# Side-chain edits in a minibinder against Kbp

The starting design was a 78-residue helical minibinder that laid its second and third helices against the potassium binding protein Kbp. All structures and effects on binding described here were inferred by computation, not observed.

Target sequence: MTNRIDQPRKLDLVGNPVQIGGIGTGFEATLQYRVGDGHDEVSGHFNVGGGSGEHGQFQVQADVARAAFKLDRLLVQVFEISPKDGSEINLVSVPVIYGPRIVRGYYGYREHTVVKGDTLSSISKAFYGDPSLYQRIVRANPDQIADPDKIIPGQVLRIPIGS

Starting design: DISEYKLDLEKEFEKTKKKYSEKYKFTEEQEKLMKKIGKKVGEIIADFSKEKGLSRSEFKSLLNKHLKKLLLFIVDNN

Backbone model:
């Protein structure tokens, strides 16, 4: 069983910091991330779950502001370091487009999967601290939200998280 | 084959822009930005599609998905 990256998805337009979310199966619950374009990269580590062998969700942010990327396409990677020989294991990779190189001032989005009982107002309060800001979410999801009062469990909504 | 992706890119961009022009009133500056950024993002997607050997249908699907996100970002921030 290998690690899974649920965000970003293939060729998503990502901002800084790069949002990296998924499910890890890491040994001792420590995973590594790497974001690079082949010319420069940023890396870090993070913990998942409550320990070895536990299925655990993660959501981390990779701050790449200091990177001197030369290409618009980046590779987002999550992996483990083998305690046996130090090799990279369980590597998953997702190609993405680095939005700030394409559109000045670009910022990313978080993804939120709608669960039973969610309303746009409750989601807005959770992310922005203000339920009245739900229109930001509506504008970011026009292909999924036709009626702001009716969202469906299982929908994966884009939540604008600006700088 | 590169020519086919480029032609499809132009067609899909114009279809997407036309679809959303009924719902949003784009300024002249927004339209210039949409065209510039849409071309750049579309070329990145075309390069990826060529690398992976995607069918023309798969390319159009991937392109349409990303063009929607880009246009909505431009409207939301400009």

On binder helix 2, I37, I44, I45 and F48 covered a hydrophobic surface that included target L11, P95, I97, I102 and V103, while binder K40 and E51 paired with target D72 and R73. Helix 3 ran from the target's L11–L13 loop to its Y107, R139 and P142.

## 1. H66L+F73Y

With H66L+F73Y, the modelled interface deteriorated sharply. Binder H66 had hydrogen-bonded to the backbone of target L11, and binder F73 had rested against target V103, Y106 and Y107. Leucine cannot make that side-chain bond, and tyrosine adds a hydroxyl to accommodate, so either edit might explain why the mutant had no reliable placement.

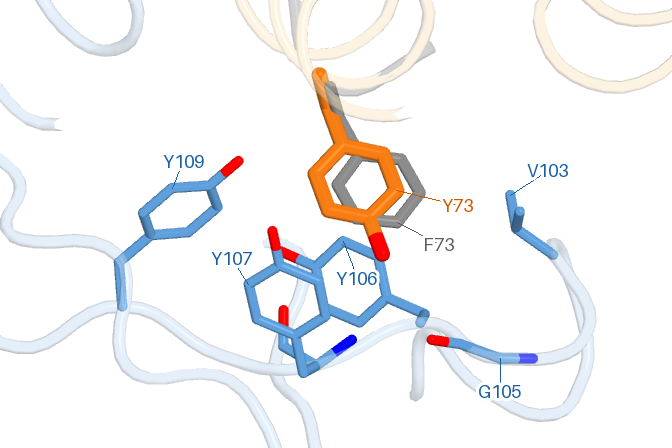
F73Y laid onto the parent's pose, with the old side chain gray, the new one orange, and target residues including V103, Y106 and Y107 blue. These views use one predicted model apiece and draw its polar contacts as dashes; only those that persist from model to model count as bonds in the text.

## 2. I45Q+F73G

I45Q+F73G made the modelled interface much worse, leaving no dependable binding pose. Glutamine put an amide where binder I45 had touched target L11, and glycine removed the ring at binder position 73 while probably loosening helix 3. Both helices gave up a hydrophobic side chain at once.

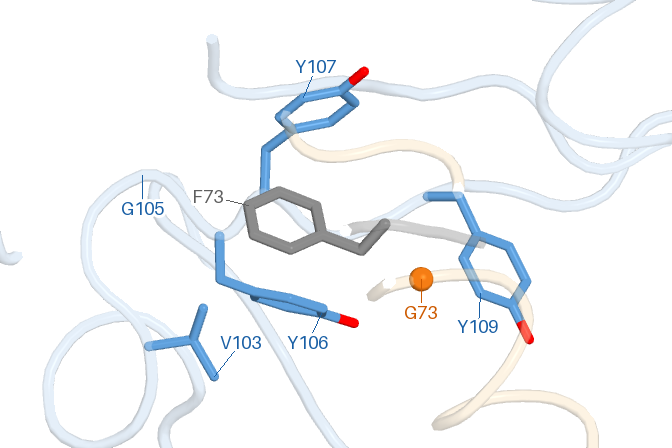
F73G beside target V103, Y106 and Y107.

## 3. F48L+N77Y

The modelled interface deteriorated with F48L+N77Y. Binder L48 kept target L11 and reached R73, but lost the ring's contacts with target K10 and P95. Binder Y77 only grazed target R104, whereas asparagine had hydrogen-bonded to target Y107. Binder I45 also left target L11, and new packing against target Y109 and A140 apparently did not compensate.

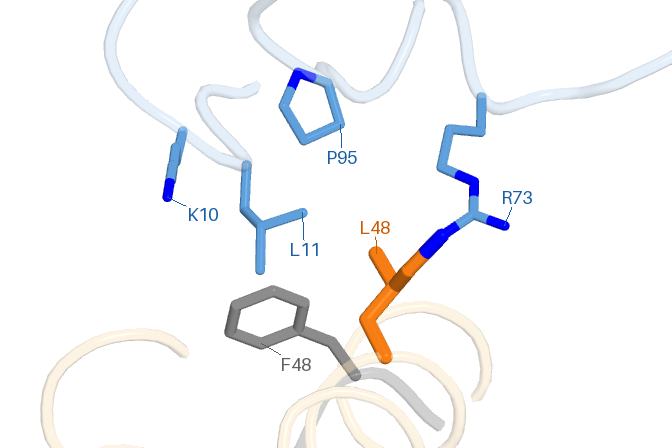
F48L among target K10, L11, R73 and P95.

## 4. K40H+H66V

K40H+H66V brought a large deterioration in the modelled interface, and the mutant could not be placed with confidence. Binder K40 had formed a salt bridge with target D72, which a shorter, mostly neutral histidine would struggle to keep. Valine at binder position 66 offered no side-chain hydrogen bond to target L11.

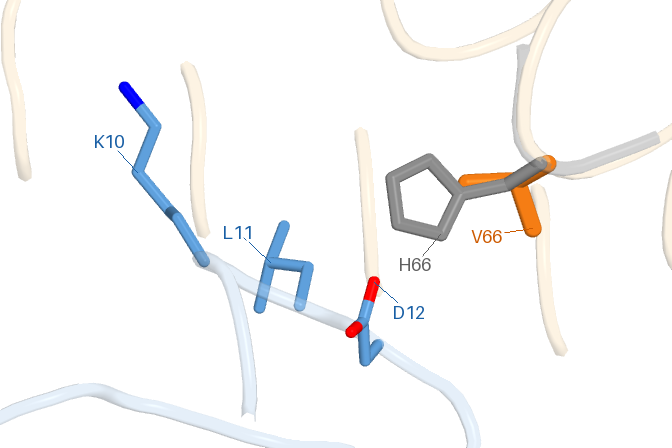
H66V overlaid on the parent's pose, near target K10, L11 and D12.

## 5. H66M+N77V

After H66M+N77V, the modelled interface deteriorated severely. Binder H66 and N77 had hydrogen-bonded to target L11 and Y107, respectively. Making both nonpolar plausibly released helix 3 at two separate points, although no trustworthy pose remained to check this.

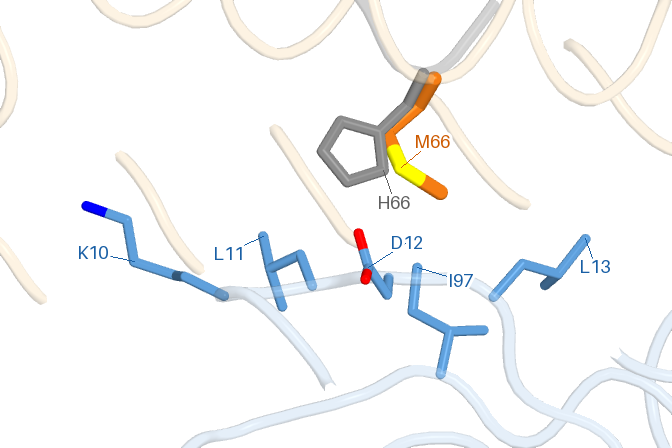
H66M on the parent's pose, with target K10–L13 and I97.

## 6. I44P+D76S

The I44P+D76S mutant had a far poorer modelled interface and no settled placement. Binder I44 had lain against target D72 and I97, and proline, lacking a backbone amide hydrogen, probably disturbed helix 2 there. Serine removed the charge that had paired binder D76 with target R139.

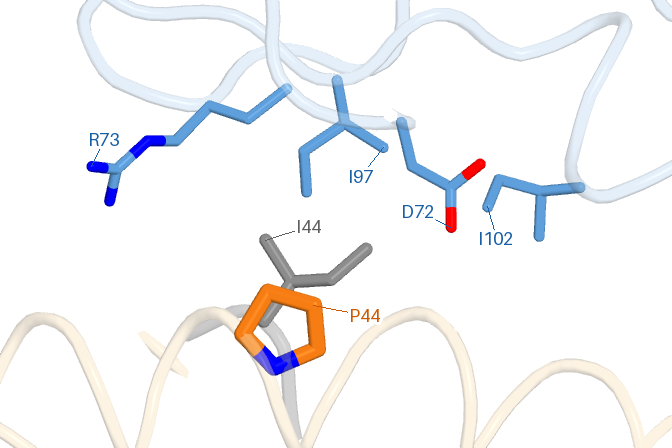
I44P superposed on the parent's pose, beside target D72, R73, I97 and I102.

## 7. I37V+I44W

I37V+I44W caused the modelled interface to deteriorate greatly. Valine shortened the binder side chain that had met target I102 and V103, while tryptophan put a bulky ring where isoleucine had fitted against target D72 and I97. A gap or a clash was plausible, but the pose was too uncertain to tell.

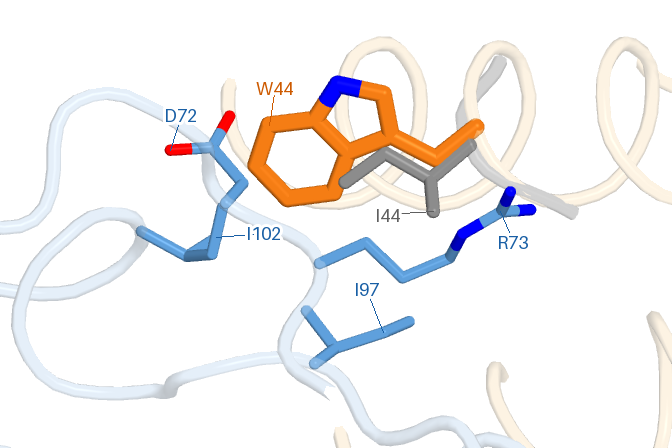
I44W laid onto the parent's pose, facing target D72, R73, I97 and I102.

## 8. K65H+F73Q

The modelled interface deteriorated steeply with K65H+F73Q, and no convincing pose emerged. Binder K65 had only brushed target R9, whereas binder F73 had packed against target V103, Y106 and Y107. Trading that ring for a flexible amide seemed the likelier cause, though the edits were not separated.

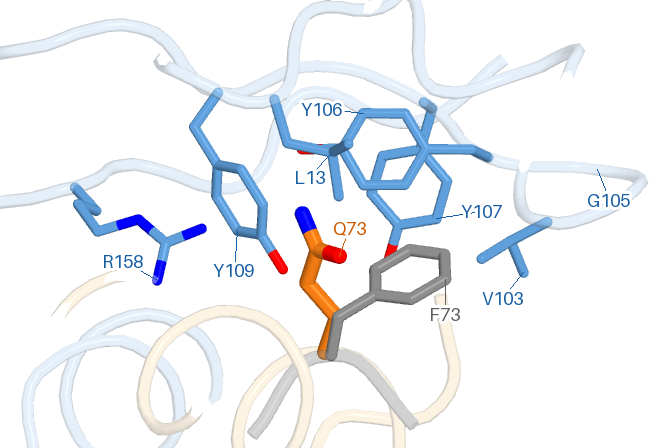
F73Q on the parent's pose, among target residues including V103, Y106 and Y107.

## 9. I37K+K69L

I37K+K69L left the modelled interface far worse and the binder's position unresolved. The first edit brought a charge to hydrophobic target I102 and V103, and the second removed the charge that had paired with target D12. Each appeared to oppose the local chemistry.

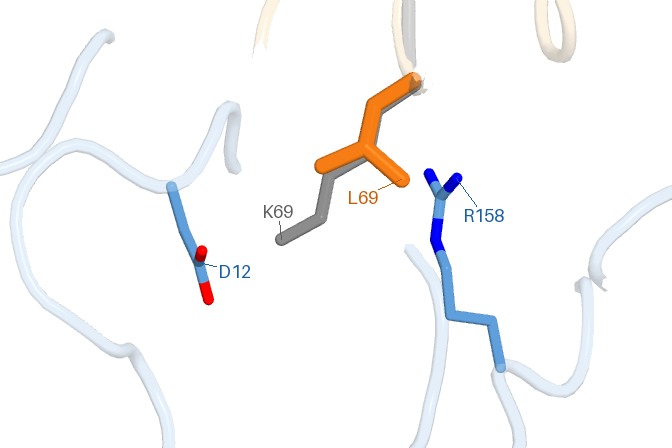
K69L overlaid on the parent's pose, with target D12 and R158.

## 10. S49F+L72I

With S49F+L72I came a severe deterioration of the modelled interface, without a reliable pose. Binder S49 had made no consistent target contact, and binder L72 had leaned on target P142. Those contacts did not explain so large an effect, though added bulk at 49 or beta-branching at 72 might have disturbed the helices.

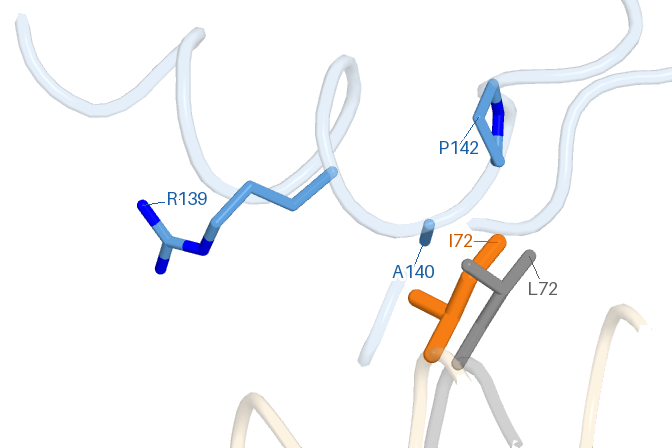
L72I on the parent's pose, near target R139, A140 and P142.

## 11. F48Y+D76E

The modelled interface improved with F48Y+D76E. Binder Y48 preserved the ring's packing against target K10, L11 and P95. Binder E76, longer by one methylene, exchanged the salt bridge to target R139 for hydrogen bonds to target Y107 and Y109, and packed against Y107, R139 and A140.

Elsewhere, binder K40 gained a hydrogen bond to the backbone of target R101, and binder V41 met target L13. Glutamate's reach may have helped, but neither edit was tested alone. This mutant became the parent sequence.

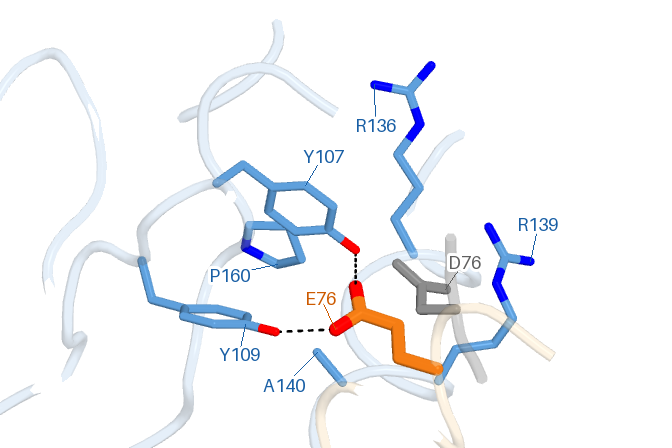
D76E with target Y107, Y109, R139 and A140.

## 12. Y48D+N77I

Under Y48D+N77I, the modelled interface deteriorated sharply. Binder D48 kept target L11 and formed a salt bridge with target R73, but lost target K10 and P95. Binder E51 lost its own bridge to that arginine, so one ion pair seemingly just replaced another. Binder I77 made no lasting contact, and the recently gained links to target R101 and L13 disappeared.

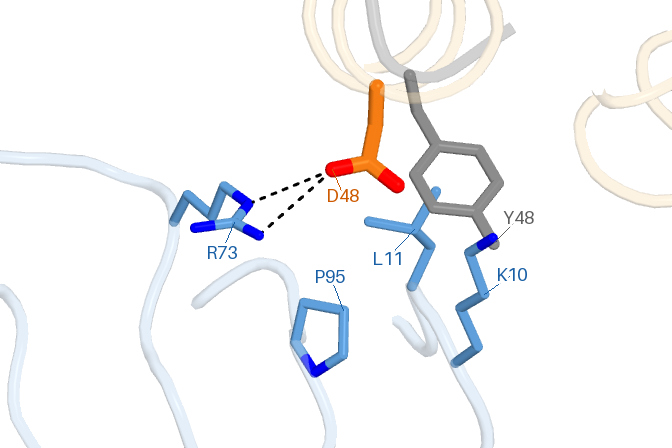
Y48D among target K10, L11, R73 and P95.

## 13. L72I+F73Q

L72I+F73Q gave a much poorer modelled interface, with no credible placement. In the parent sequence, binder L72 touched target P142, D143 and R158, and binder F73 lay against target Y106, Y107 and Y109. Reshaping one side chain and making its neighbour polar probably undermined this packing, and both edits had already appeared in poor mutants.

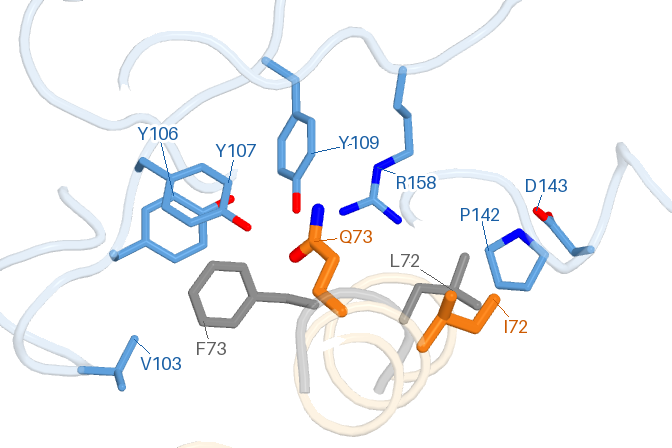
L72I and F73Q on the parent's pose, with target Y106, Y107, Y109, P142, D143 and R158.

## 14. H66N+K69Y

H66N+K69Y improved the modelled interface. Binder N66 hydrogen-bonded to the backbone of both target L11 and L13, where histidine had bonded only to L11. An amide can donate and accept at once, which may suit this loop.

Binder Y69 gave up the salt bridge to target D12 but escaped the like charge of target R9, and hydrogen-bonded to target E111 and R158, the latter through backbone. Binder K65 gained a bond to the backbone of target K10, while binder K40 lost its bond to target R101. Both edits were carried forward.

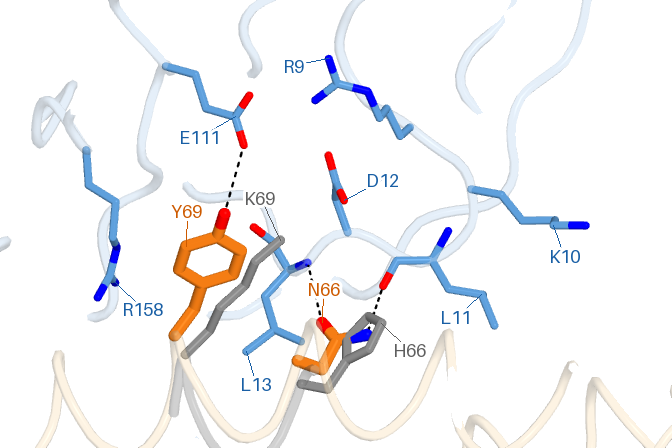
H66N and K69Y beside target R9–L13, E111 and R158.

## 15. K40F+Y69K

The modelled interface deteriorated greatly with K40F+Y69K, and the pose became uncertain. Phenylalanine could not maintain binder K40's salt bridge with target D72, and restoring lysine at 69 removed the tyrosine that had engaged target E111 and R158. This mutant alone could not distinguish those losses.

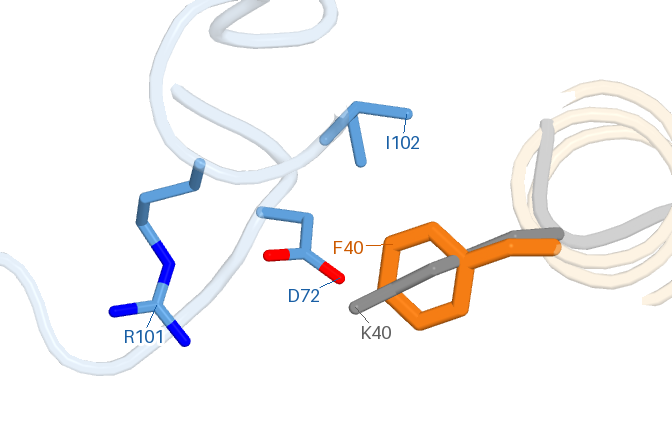
K40F laid onto the parent's pose, near target D72, R101 and I102.

## 16. Y24F+Y69K

With Y24F+Y69K, the modelled interface improved. Binder F24, in a loop, packed against target P142 as tyrosine had, and binder K69 traded tyrosine's contacts for the salt bridge to target D12. Binder K40 regained the backbone of target R101, while binder V41 and L72 picked up target I102 and D143, respectively.

Both edits entered the parent sequence. Their shares of the gain were unknown, but the result pointed to K40F as the likelier problem in the previous mutant.

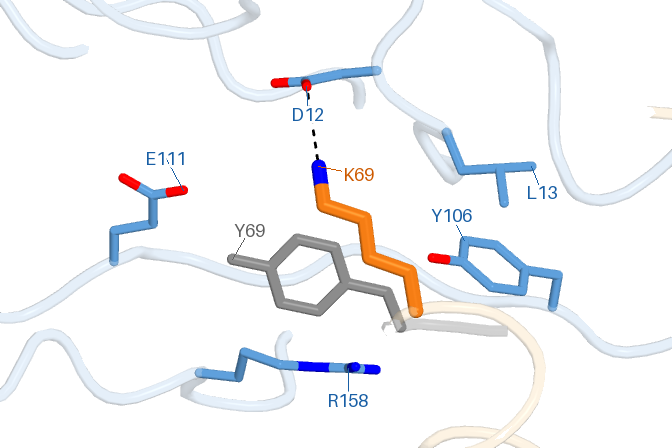
Y69K with target D12, E111 and R158.

## 17. K65R+N77I

K65R+N77I left the modelled interface essentially unchanged, and the parent sequence was retained. Binder R65 kept lysine's bonds to target K10 and D12 and added packing against target R9, perhaps offset by their like charges. Binder I77 barely reached target Y107 and lost the hydrogen bond. That tolerance suggested Y48D had been the larger liability in mutant 12, although the backgrounds differed.

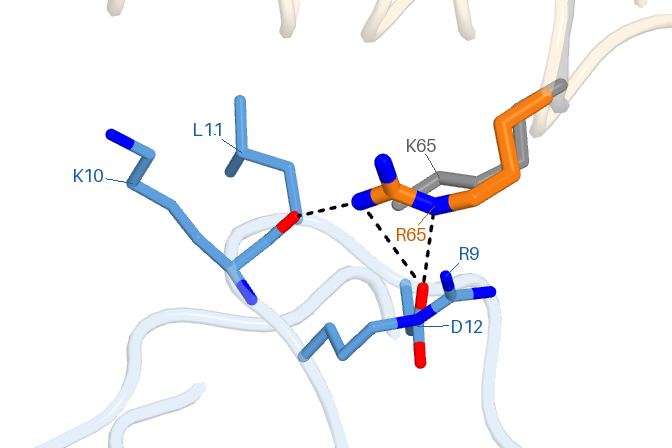
K65R beside target R9, K10, L11 and D12.

## The final design and what Kbp favors

The best design was mutant 16, carrying Y24F+F48Y+H66N+D76E relative to the start. Its modelled interface was greatly improved and confidently predicted.

Final sequence: DISEYKLDLEKEFEKTKKKYSEKFKFTEEQEKLMKKIGKKVGEIIADYSKEKGLSRSEFKSLLNKNLKKLLLFIVENN

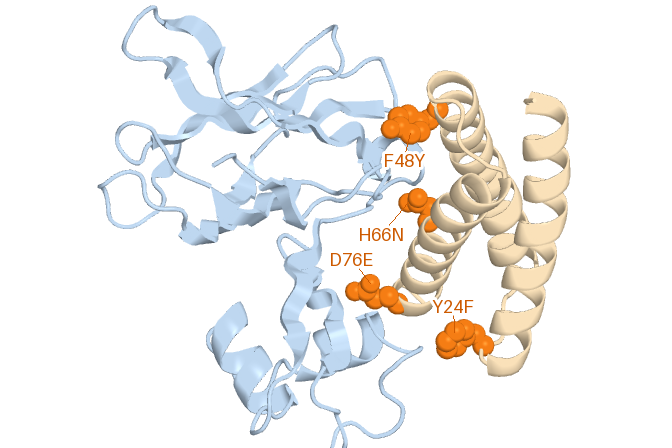
The final complex, with the target pale blue, the binder pale orange, and side chains that differ from the start as orange spheres.

The predictions favor two aromatic anchors on the binder: tyrosine or phenylalanine at 48, against target K10, L11 and P95, and phenylalanine at 73, against target V103, Y106 and Y107. Around them, aliphatic binder residues at 37, 44, 45 and 72 cover target I102, I97, L11 and P142, respectively.

The favored polar residues on the binder are asparagine at 66 for the backbone of target L11 and L13, glutamate at 76 for target Y107 and Y109, lysine at 40 near target D72 and R101, and positive charges at 65 and 69 for target D12. Binder positions 69 and 77 appear to allow some variety.

Because edits came in pairs, the cautions are inferences too: avoid removing either aromatic ring, making 66 or 40 nonpolar, putting a charge at 37, adding beta-branching at 72, or placing proline or a bulky ring at 44.